Designing a minibinder against a Bordetella HPt domain

The binder covered a mostly helical surface of an HPt domain-containing protein from Bordetella, where exposed aromatic and aliphatic side chains lay among charged ones. The design had 86 residues and rested two helices on this surface.

Target sequence: MLLDLQTLAELYPDRAGRCQFLRRAVEILRDDRRDLRRALAGRACARAGDLAHRIQGSVAFLTGQPEQAASLLQPLARAIKQGLPPGSQQVQDIAQAHLLALESTIEKTIGELEP

Starting binder sequence: MSEEIEFLKELKEEIFEEINEEYKIFIEAIKYDIEALRAKNGHVDDDELFDAIFVFRGVMFAFFYILDEVEDRIEEEEEEEEEEEE

A model of the two together, with the target as the first chain:
């Protein structure tokens, strides 16, 4: 998934502002992903579902692609709603991998913006 | 049965249209607010922006929850049709 850098540049014409925004955004995303992992490990399905939808909203904002943001976590959200049936670990791992990749993309973008 | 699945798929498309429209409205509102702050203060404190982003996440949360319910219903109807055909 690609960040919506054009919208970000329209909001923050200066590079320092864009970097500050992305640092805060990646911290929020990273914290929510870790909370989601813990909720899944503890089988706290209601909390995991809330976190998954919260993360979808963050991804929608950062990418400007709400449909792709929904699709990114929809298999996980379904597995959570089903009570994390046997075999759902693969769906969980895939979702974590997608979110880690987005976090890495954000970090790479921050590195490119910093002097 | 087939008609019900078509209706649910059309509803899903309508929900995505609403999500996209809310996103556009939100981005334009943020742009306006940031421009006003920059003109007034010469800089932008991002605390107000992140407050608005958190409100947006709450709105999207409701839409994504509804979308999941519609998708579940589509899958239930498709499973029922497969069982009846077998």

All structures and binding effects here were predicted by building and assessing models, and none was measured. Each step introduced mutations into the template, the best binder so far, and was compared with it. Mutations always refer to the binder, and target residues are identified as such.

Step 1. R38→Y + F50→Y ranked about the same as the starting design, which remained the template. In the first helix, Y38 exchanged arginine's hydrogen bond to the backbone of target L11 for one to target D14, and lay against target P13. In the second, Y50 lost phenylalanine's packing against target F21, R24, A25 and I28, perhaps because a hydroxyl suited that largely nonpolar patch poorly. Gains and losses may have cancelled.

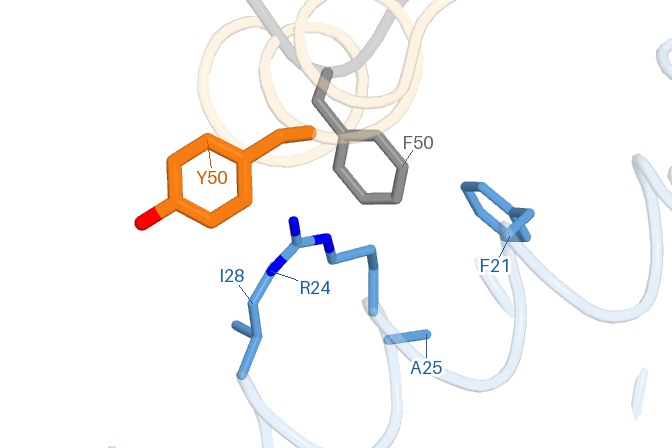
F50→Y beside target F21, R24, A25 and I28, with the old side chain gray, the new one orange and target residues blue. Dashes in these pictures mark polar contacts in a single prediction; the discussion ignores those that don't recur across predictions.

Step 2. L49→Y + F64→L left the modelled interface essentially unchanged and was not kept. Both sites were in the second helix. Y49 still touched target Y12 but no longer F21, while the smaller L64 held target H53 and Q56 without reaching A70. New packing by binder A52 and I53 may have compensated.

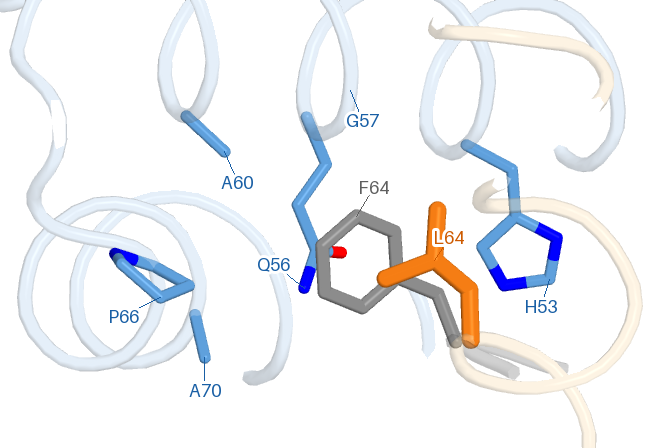
F64→L with target H53, Q56, G57, A60, P66 and A70.

Step 3. With I27→K + I34→V + F50→I, the modelled interface improved, and this became the template. K27 stayed against target T7 but left F61, V34 still met target L11, and I50 kept the old ring's partners except target A25. Elsewhere, binder D45 gained a backbone hydrogen bond to target Y12. The mutated residues themselves gained no contacts, so the benefit may have come from a small shift in fit.

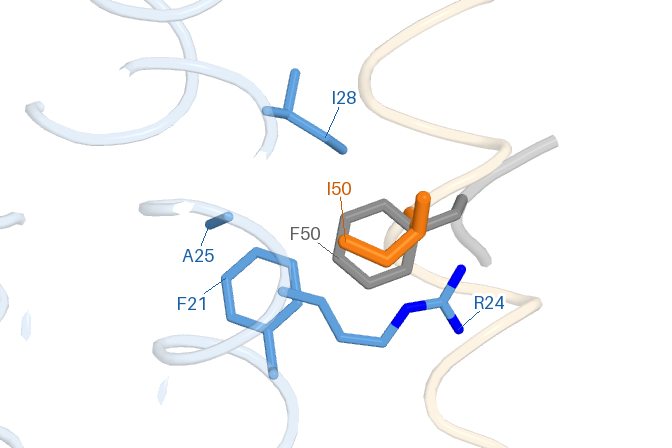
F50→I with target F21, R24, A25 and I28.

Step 4. F16→L + D46→V + D72→F ranked better and was carried forward. L16 retained the contact with target E67. Near the start of the second helix, V46 gave up a salt bridge to target R24, but packed against target Y12, Q20 and F21 and made a backbone hydrogen bond to Y12. F72 traded salt bridges with target R78 and K81 for packing on K81. Burying nonpolar surface plausibly outweighed the exposed ion pairs, though no single mutation could be credited.

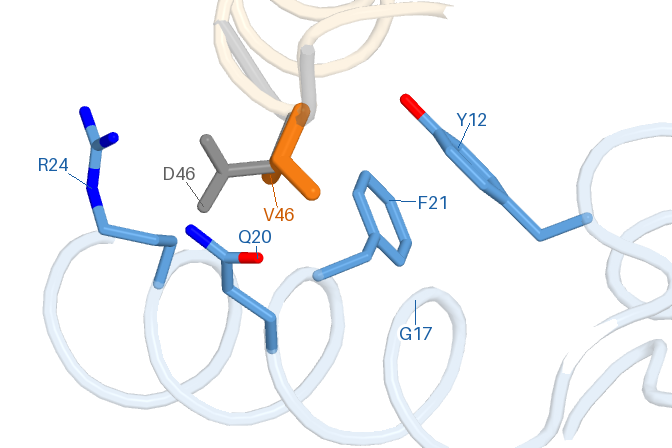
D46→V with target Y12, G17, Q20, F21 and R24.

Step 5. N20→Y + F56→H + E69→Y made the modelled interface deteriorate sharply, and the template stood. Y20 lost asparagine's hydrogen bond to target E67, and Y69 lost the salt bridge to target K81. F56 had lain against target G57, A60 and F61, where the more polar histidine found no lasting contact. Any of these losses could have contributed.

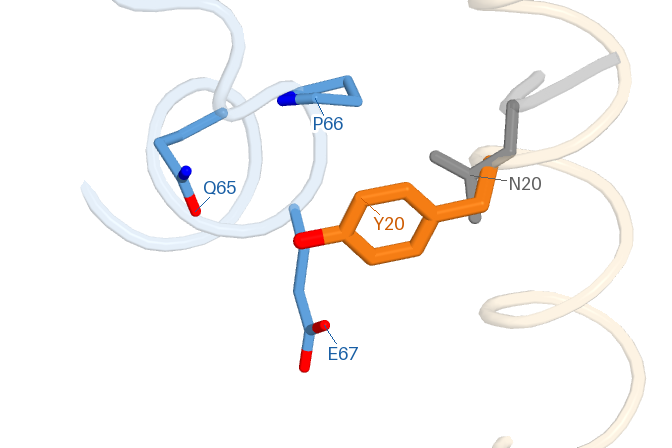
N20→Y with target Q65, P66 and E67.

Step 6. I50→F + E71→N ranked better, giving a new template. The restored phenylalanine reached target A25 again, along with F21, R24 and I28, whereas N71 only grazed target Q74, which glutamate had packed against. Binder V46 also gained target R24, and binder F72 gained target A77. The ring may have filled its patch more completely, although isoleucine had served in step 3 and the effect of N71 was not separated.

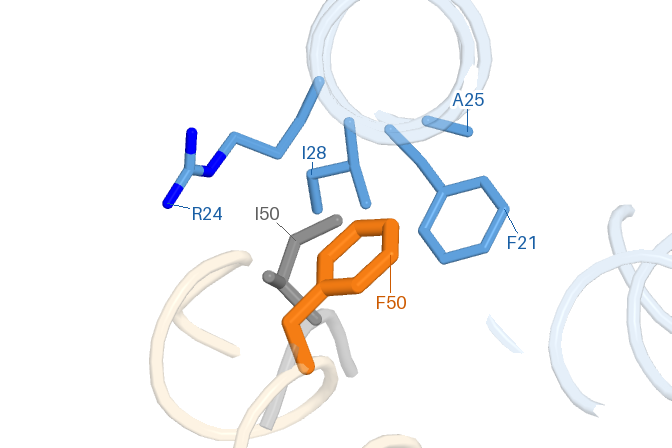
I50→F with target F21, R24, A25 and I28.

Step 7. K27→N + K31→H made no appreciable difference to the ranking and was dropped. Along the first helix, N27 lost lysine's hydrogen bond to target T7 and hardly reached it. H31 replaced a salt bridge to target E10 with a hydrogen bond and added packing on target L11. This polar edge seemed to accept more than one arrangement.

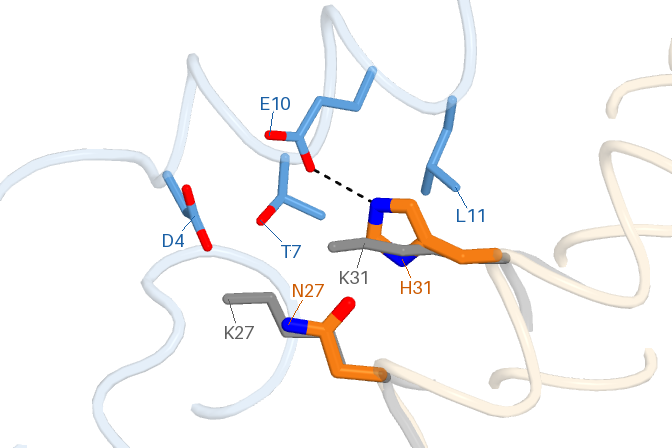
K31→H and K27→N with target D4, T7, E10 and L11.

Step 8. After Y23→H + F61→Y + E75→L, the modelled interface held level, so the template was retained. H23 stayed on target G64 and P66 but lost the hydrogen bond to target D4. Binder Y61 added a hydrogen bond to target D50 and packing on R54. L75 still lay against target R78, without the salt bridge. These peripheral polar interactions may have balanced out or simply mattered little.

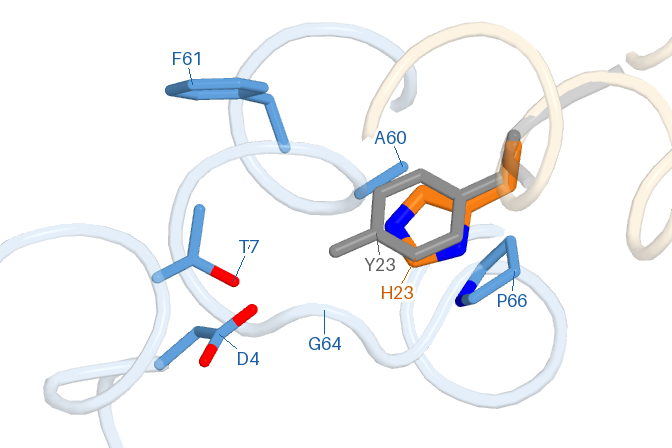
Y23→H with target D4, T7, A60, F61, G64 and P66.

Step 9. I30→A + L67→H ranked far worse and was discarded. In the first helix, I30 had packed against target F61, which alanine was too short to reach. Position 67 only brushed the target with either side chain. Lost cover over the target's aromatic ring was a plausible cause, although histidine could also have disturbed the binder's own packing.

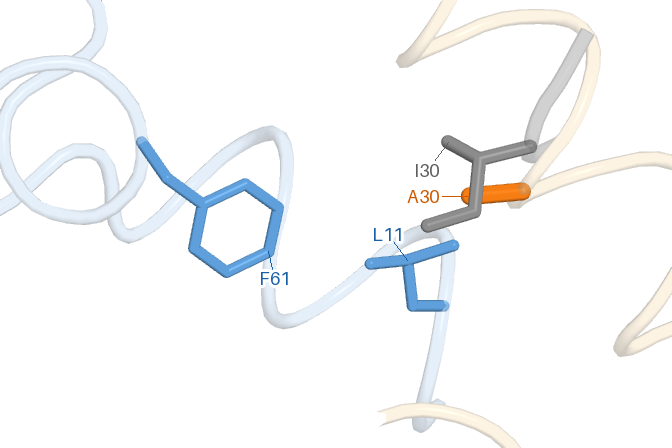
I30→A with target L11 and F61.

Step 10. L16→I + R38→L was set aside after the modelled interface deteriorated greatly. I16 touched target E67 as leucine had. L38, however, could not replace arginine's hydrogen bond to the backbone of target L11, and binder V44 lost its backbone bond to target Y12. Together with the tolerated tyrosine of step 1, this suggested that position 38 benefited from a long side chain able to donate a hydrogen bond.

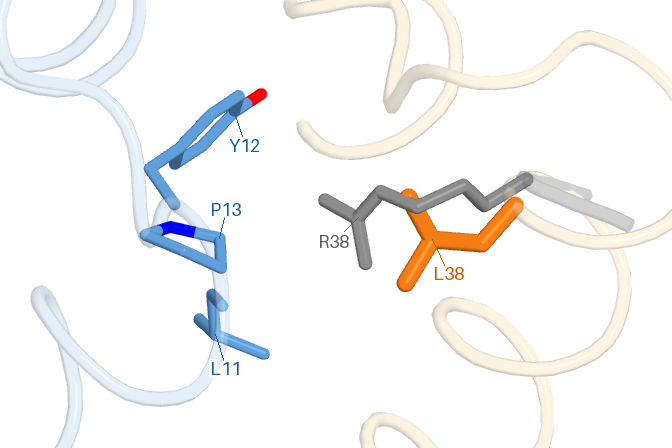
R38→L with target L11, Y12 and P13.

Step 11. K27→Y + F64→Y ranked on a par with the template and did not replace it. Y27 still packed on target T7, but hydrogen-bonded to target E10 instead. Y64 kept the ring's contacts and added a hydrogen bond to the backbone of target P66, while binder F72 slipped off target A77 and R78. A new hydrogen bond must displace bound water, which may explain the lack of a net gain.

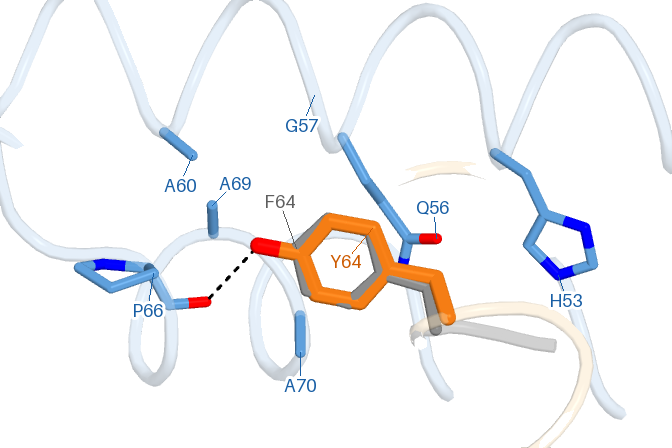
F64→Y with target H53, Q56, G57, A60, P66, A69 and A70.

Step 12. R38→F + R57→F + E75→K ranked much worse and was not adopted. Neither F38 nor K75 held a stable contact, and K75 put a positive charge where glutamate had paired with target R78. In the middle of the second helix, R57 had formed a salt bridge with target D32 and a hydrogen bond with S58, despite the like charge of target R54 nearby. Phenylalanine could make neither and touched only target G57. The combined polar losses probably accounted for the fall.

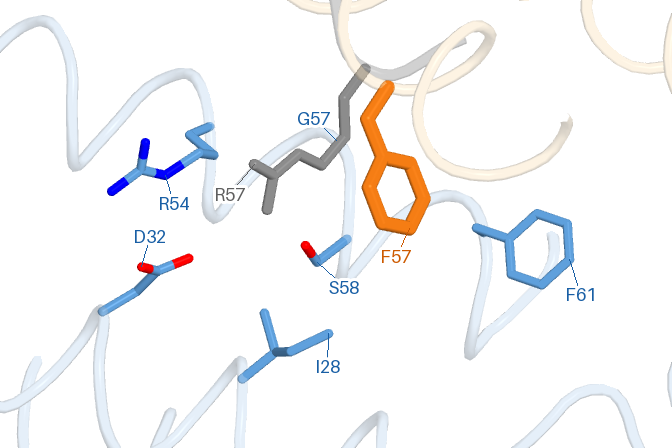
R57→F with target I28, D32, R54, G57, S58 and F61.

Step 13. The combination Y23→L + K31→G + V46→A ranked worse, leaving the template in place. L23 lost the hydrogen bond to target D4 but gained packing on target F61. G31 removed the salt bridge to target E10, and glycine also tends to destabilize helices. A46 kept only target Q20, letting go of Y12, F21 and R24. As the D4 bond had seemed dispensable in step 8, the two truncations were the likelier causes.

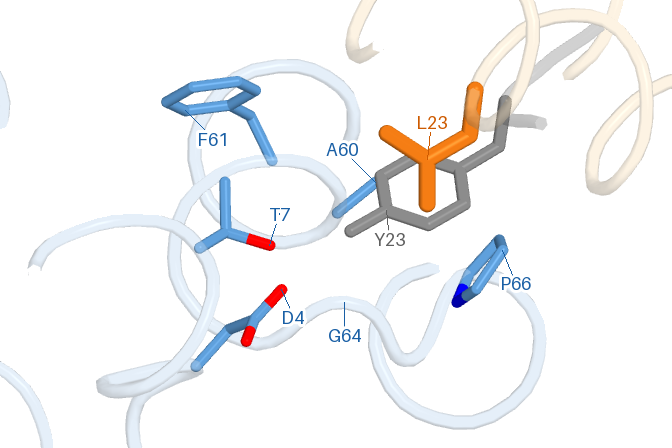
Y23→L with target D4, T7, A60, F61, G64 and P66.

Step 14. With F26→Y + F56→Y + N71→H, the modelled interface deteriorated markedly, and none was kept. Y26 remained against target F61 and H71 gained packing on target Q74, but Y56 lost its hold on target F61. As in step 5, a more polar ring at position 56 failed to stay engaged. Placing hydroxyls around this nonpolar spot may have been costly.

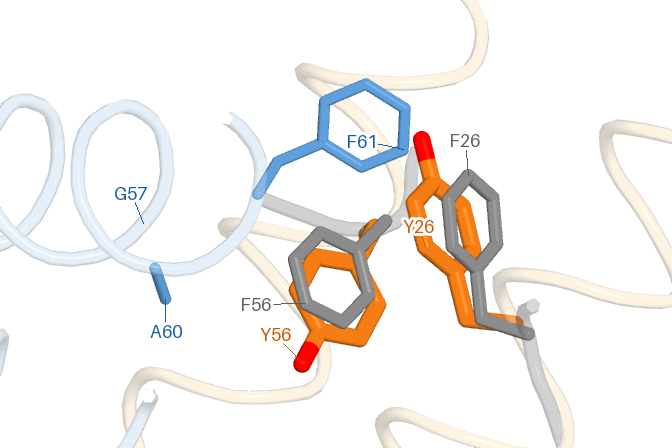
F56→Y and F26→Y with target G57, A60 and F61.

Step 15. F26→R + V46→F + F61→S ranked worse and was also left behind. The charged R26 abandoned target F61. F46 touched target Y12, Q20 and F21 but not R24, and the neighbouring binder V44 lost its backbone bond to target Y12, perhaps because of the added bulk. Binder S61 kept target H53 but lost D50. The damage could not be assigned to one site.

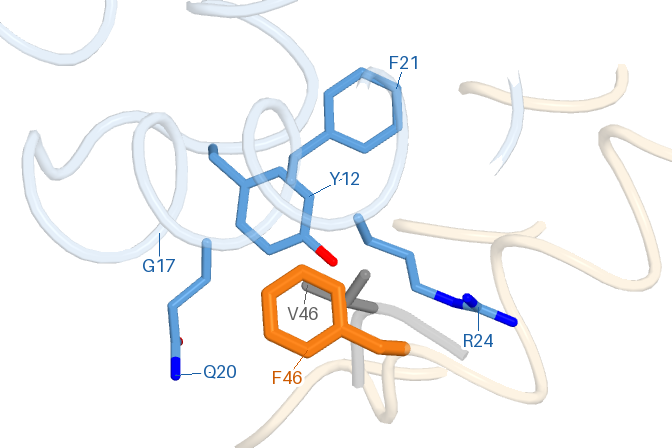
V46→F with target Y12, G17, Q20, F21 and R24.

Step 16. K31→T + F50→M + R57→Y caused a large deterioration in the modelled interface and was rejected. T31 was too short to replace the salt bridge to target E10, and M50 kept the nonpolar patch but lost target R24. Y57 rested on target H53 and G57 without arginine's bonds to D32 and S58. This echoed step 12 and suggested a need for arginine there, though it was never changed alone.

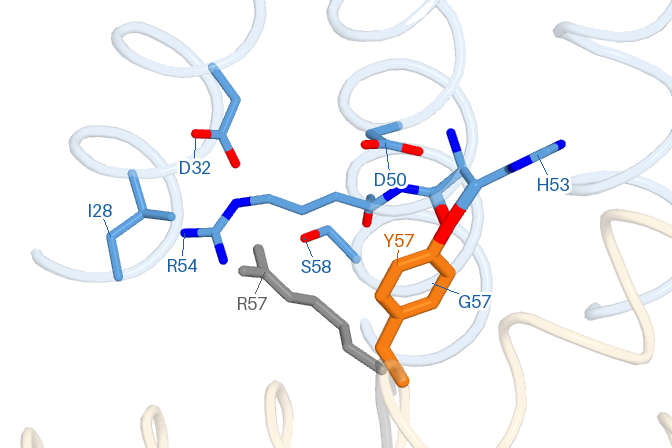
R57→Y with target I28, D32, D50, H53, R54, G57 and S58.

Step 17. V44→A + F61→A improved the modelled interface and became the template. In the binder's loop, A44 preserved both the packing and the backbone hydrogen bond with target Y12. Binder A61 lost target D50 but still touched H53, much as serine had in step 15. The contacts did not explain the gain, though relief of crowding or alanine's preference for helices might have helped.

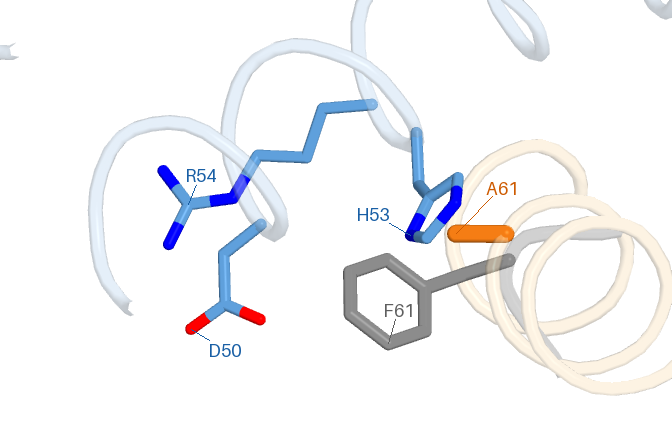
F61→A with target D50, H53 and R54.

Step 18. Y23→F + A52→L + Y65→K ranked about level and was not taken up. Without its hydroxyl, F23 lost the bond to target D4 but extended its packing to target A60 and F61, while binder K27 formed a salt bridge with target D4. Position 52 had no persistent contact before or after, and K65 touched target H53 as tyrosine had. Binder F56 lost target F61, possibly offset by the arrival of F23.

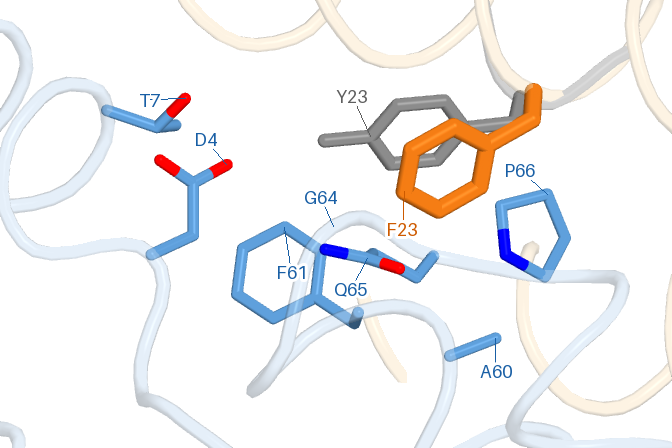
Y23→F with target D4, T7, A60, F61, G64, Q65 and P66.

Step 19. Y23→F + Y65→K left the ranking much as it was, and the template stayed. F23 again covered target A60 and F61, binder K27 paired with target D4, and K65 remained on target H53. Since this repeated step 18 without A52→L, that leucine appeared to have had little effect.

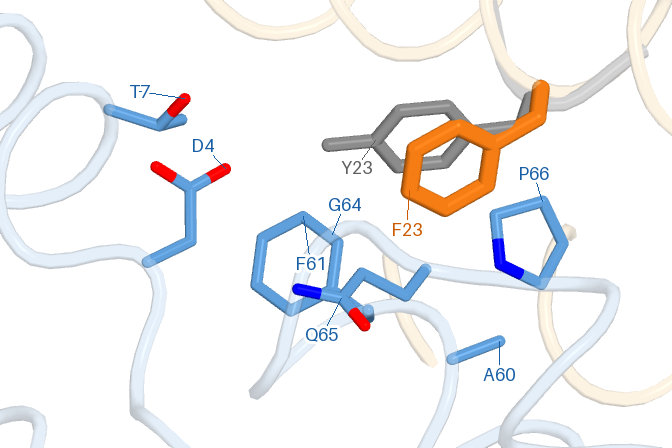
Y23→F with target D4, T7, A60, F61, G64, Q65 and P66.

The best design overall came from step 17. It ranked far better than the start and had a confidently predicted interface, carrying F16→L + I27→K + I34→V + V44→A + D46→V + F61→A + E71→N + D72→F.

Final binder sequence: MSEEIEFLKELKEEILEEINEEYKIFKEAIKYDVEALRAKNGHADVDELFDAIFVFRGVMAAFFYILDEVNFRIEEEEEEEEEEEE

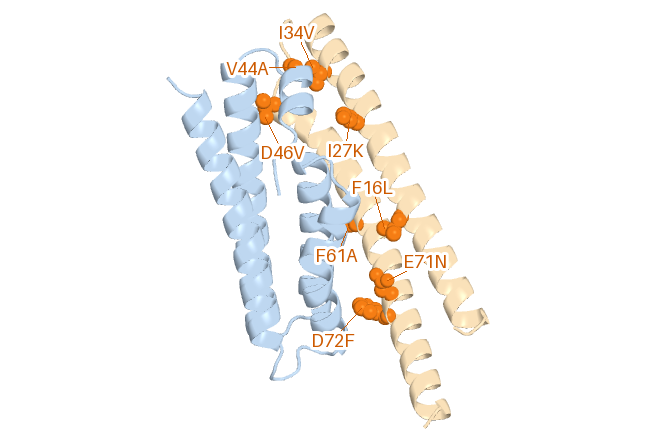
The final complex, with the target pale blue, the binder pale orange and side chains that differ from the start as orange spheres.

The predictions favored nonpolar cover over two neighbouring regions, although every inference came from grouped mutations. Binder F26, I30, I53 and F56 surrounded target F61. Binder V46, L49 and F50 covered the stretch formed by target Y12, F21, A25 and I28, with valine suiting position 46 and phenylalanine or isoleucine position 50.

Around this core, the models favored arginine at binder position 57 for target D32 and S58, a long hydrogen-bond donor at 38, and a small residue at 44 whose backbone could bond to target Y12. At the edges, the best designs had lysine or histidine at 31 facing target E10 and phenylalanine at 72 against target K81. Alanine sufficed at binder position 61, while 23, 27, 64 and 65 tolerated several side chains.

The changes to avoid, on these predictions, were polar replacements at binder positions 26 and 56, truncation at 30, 31 or 46, a purely nonpolar residue at 38, and an aromatic ring in place of R57.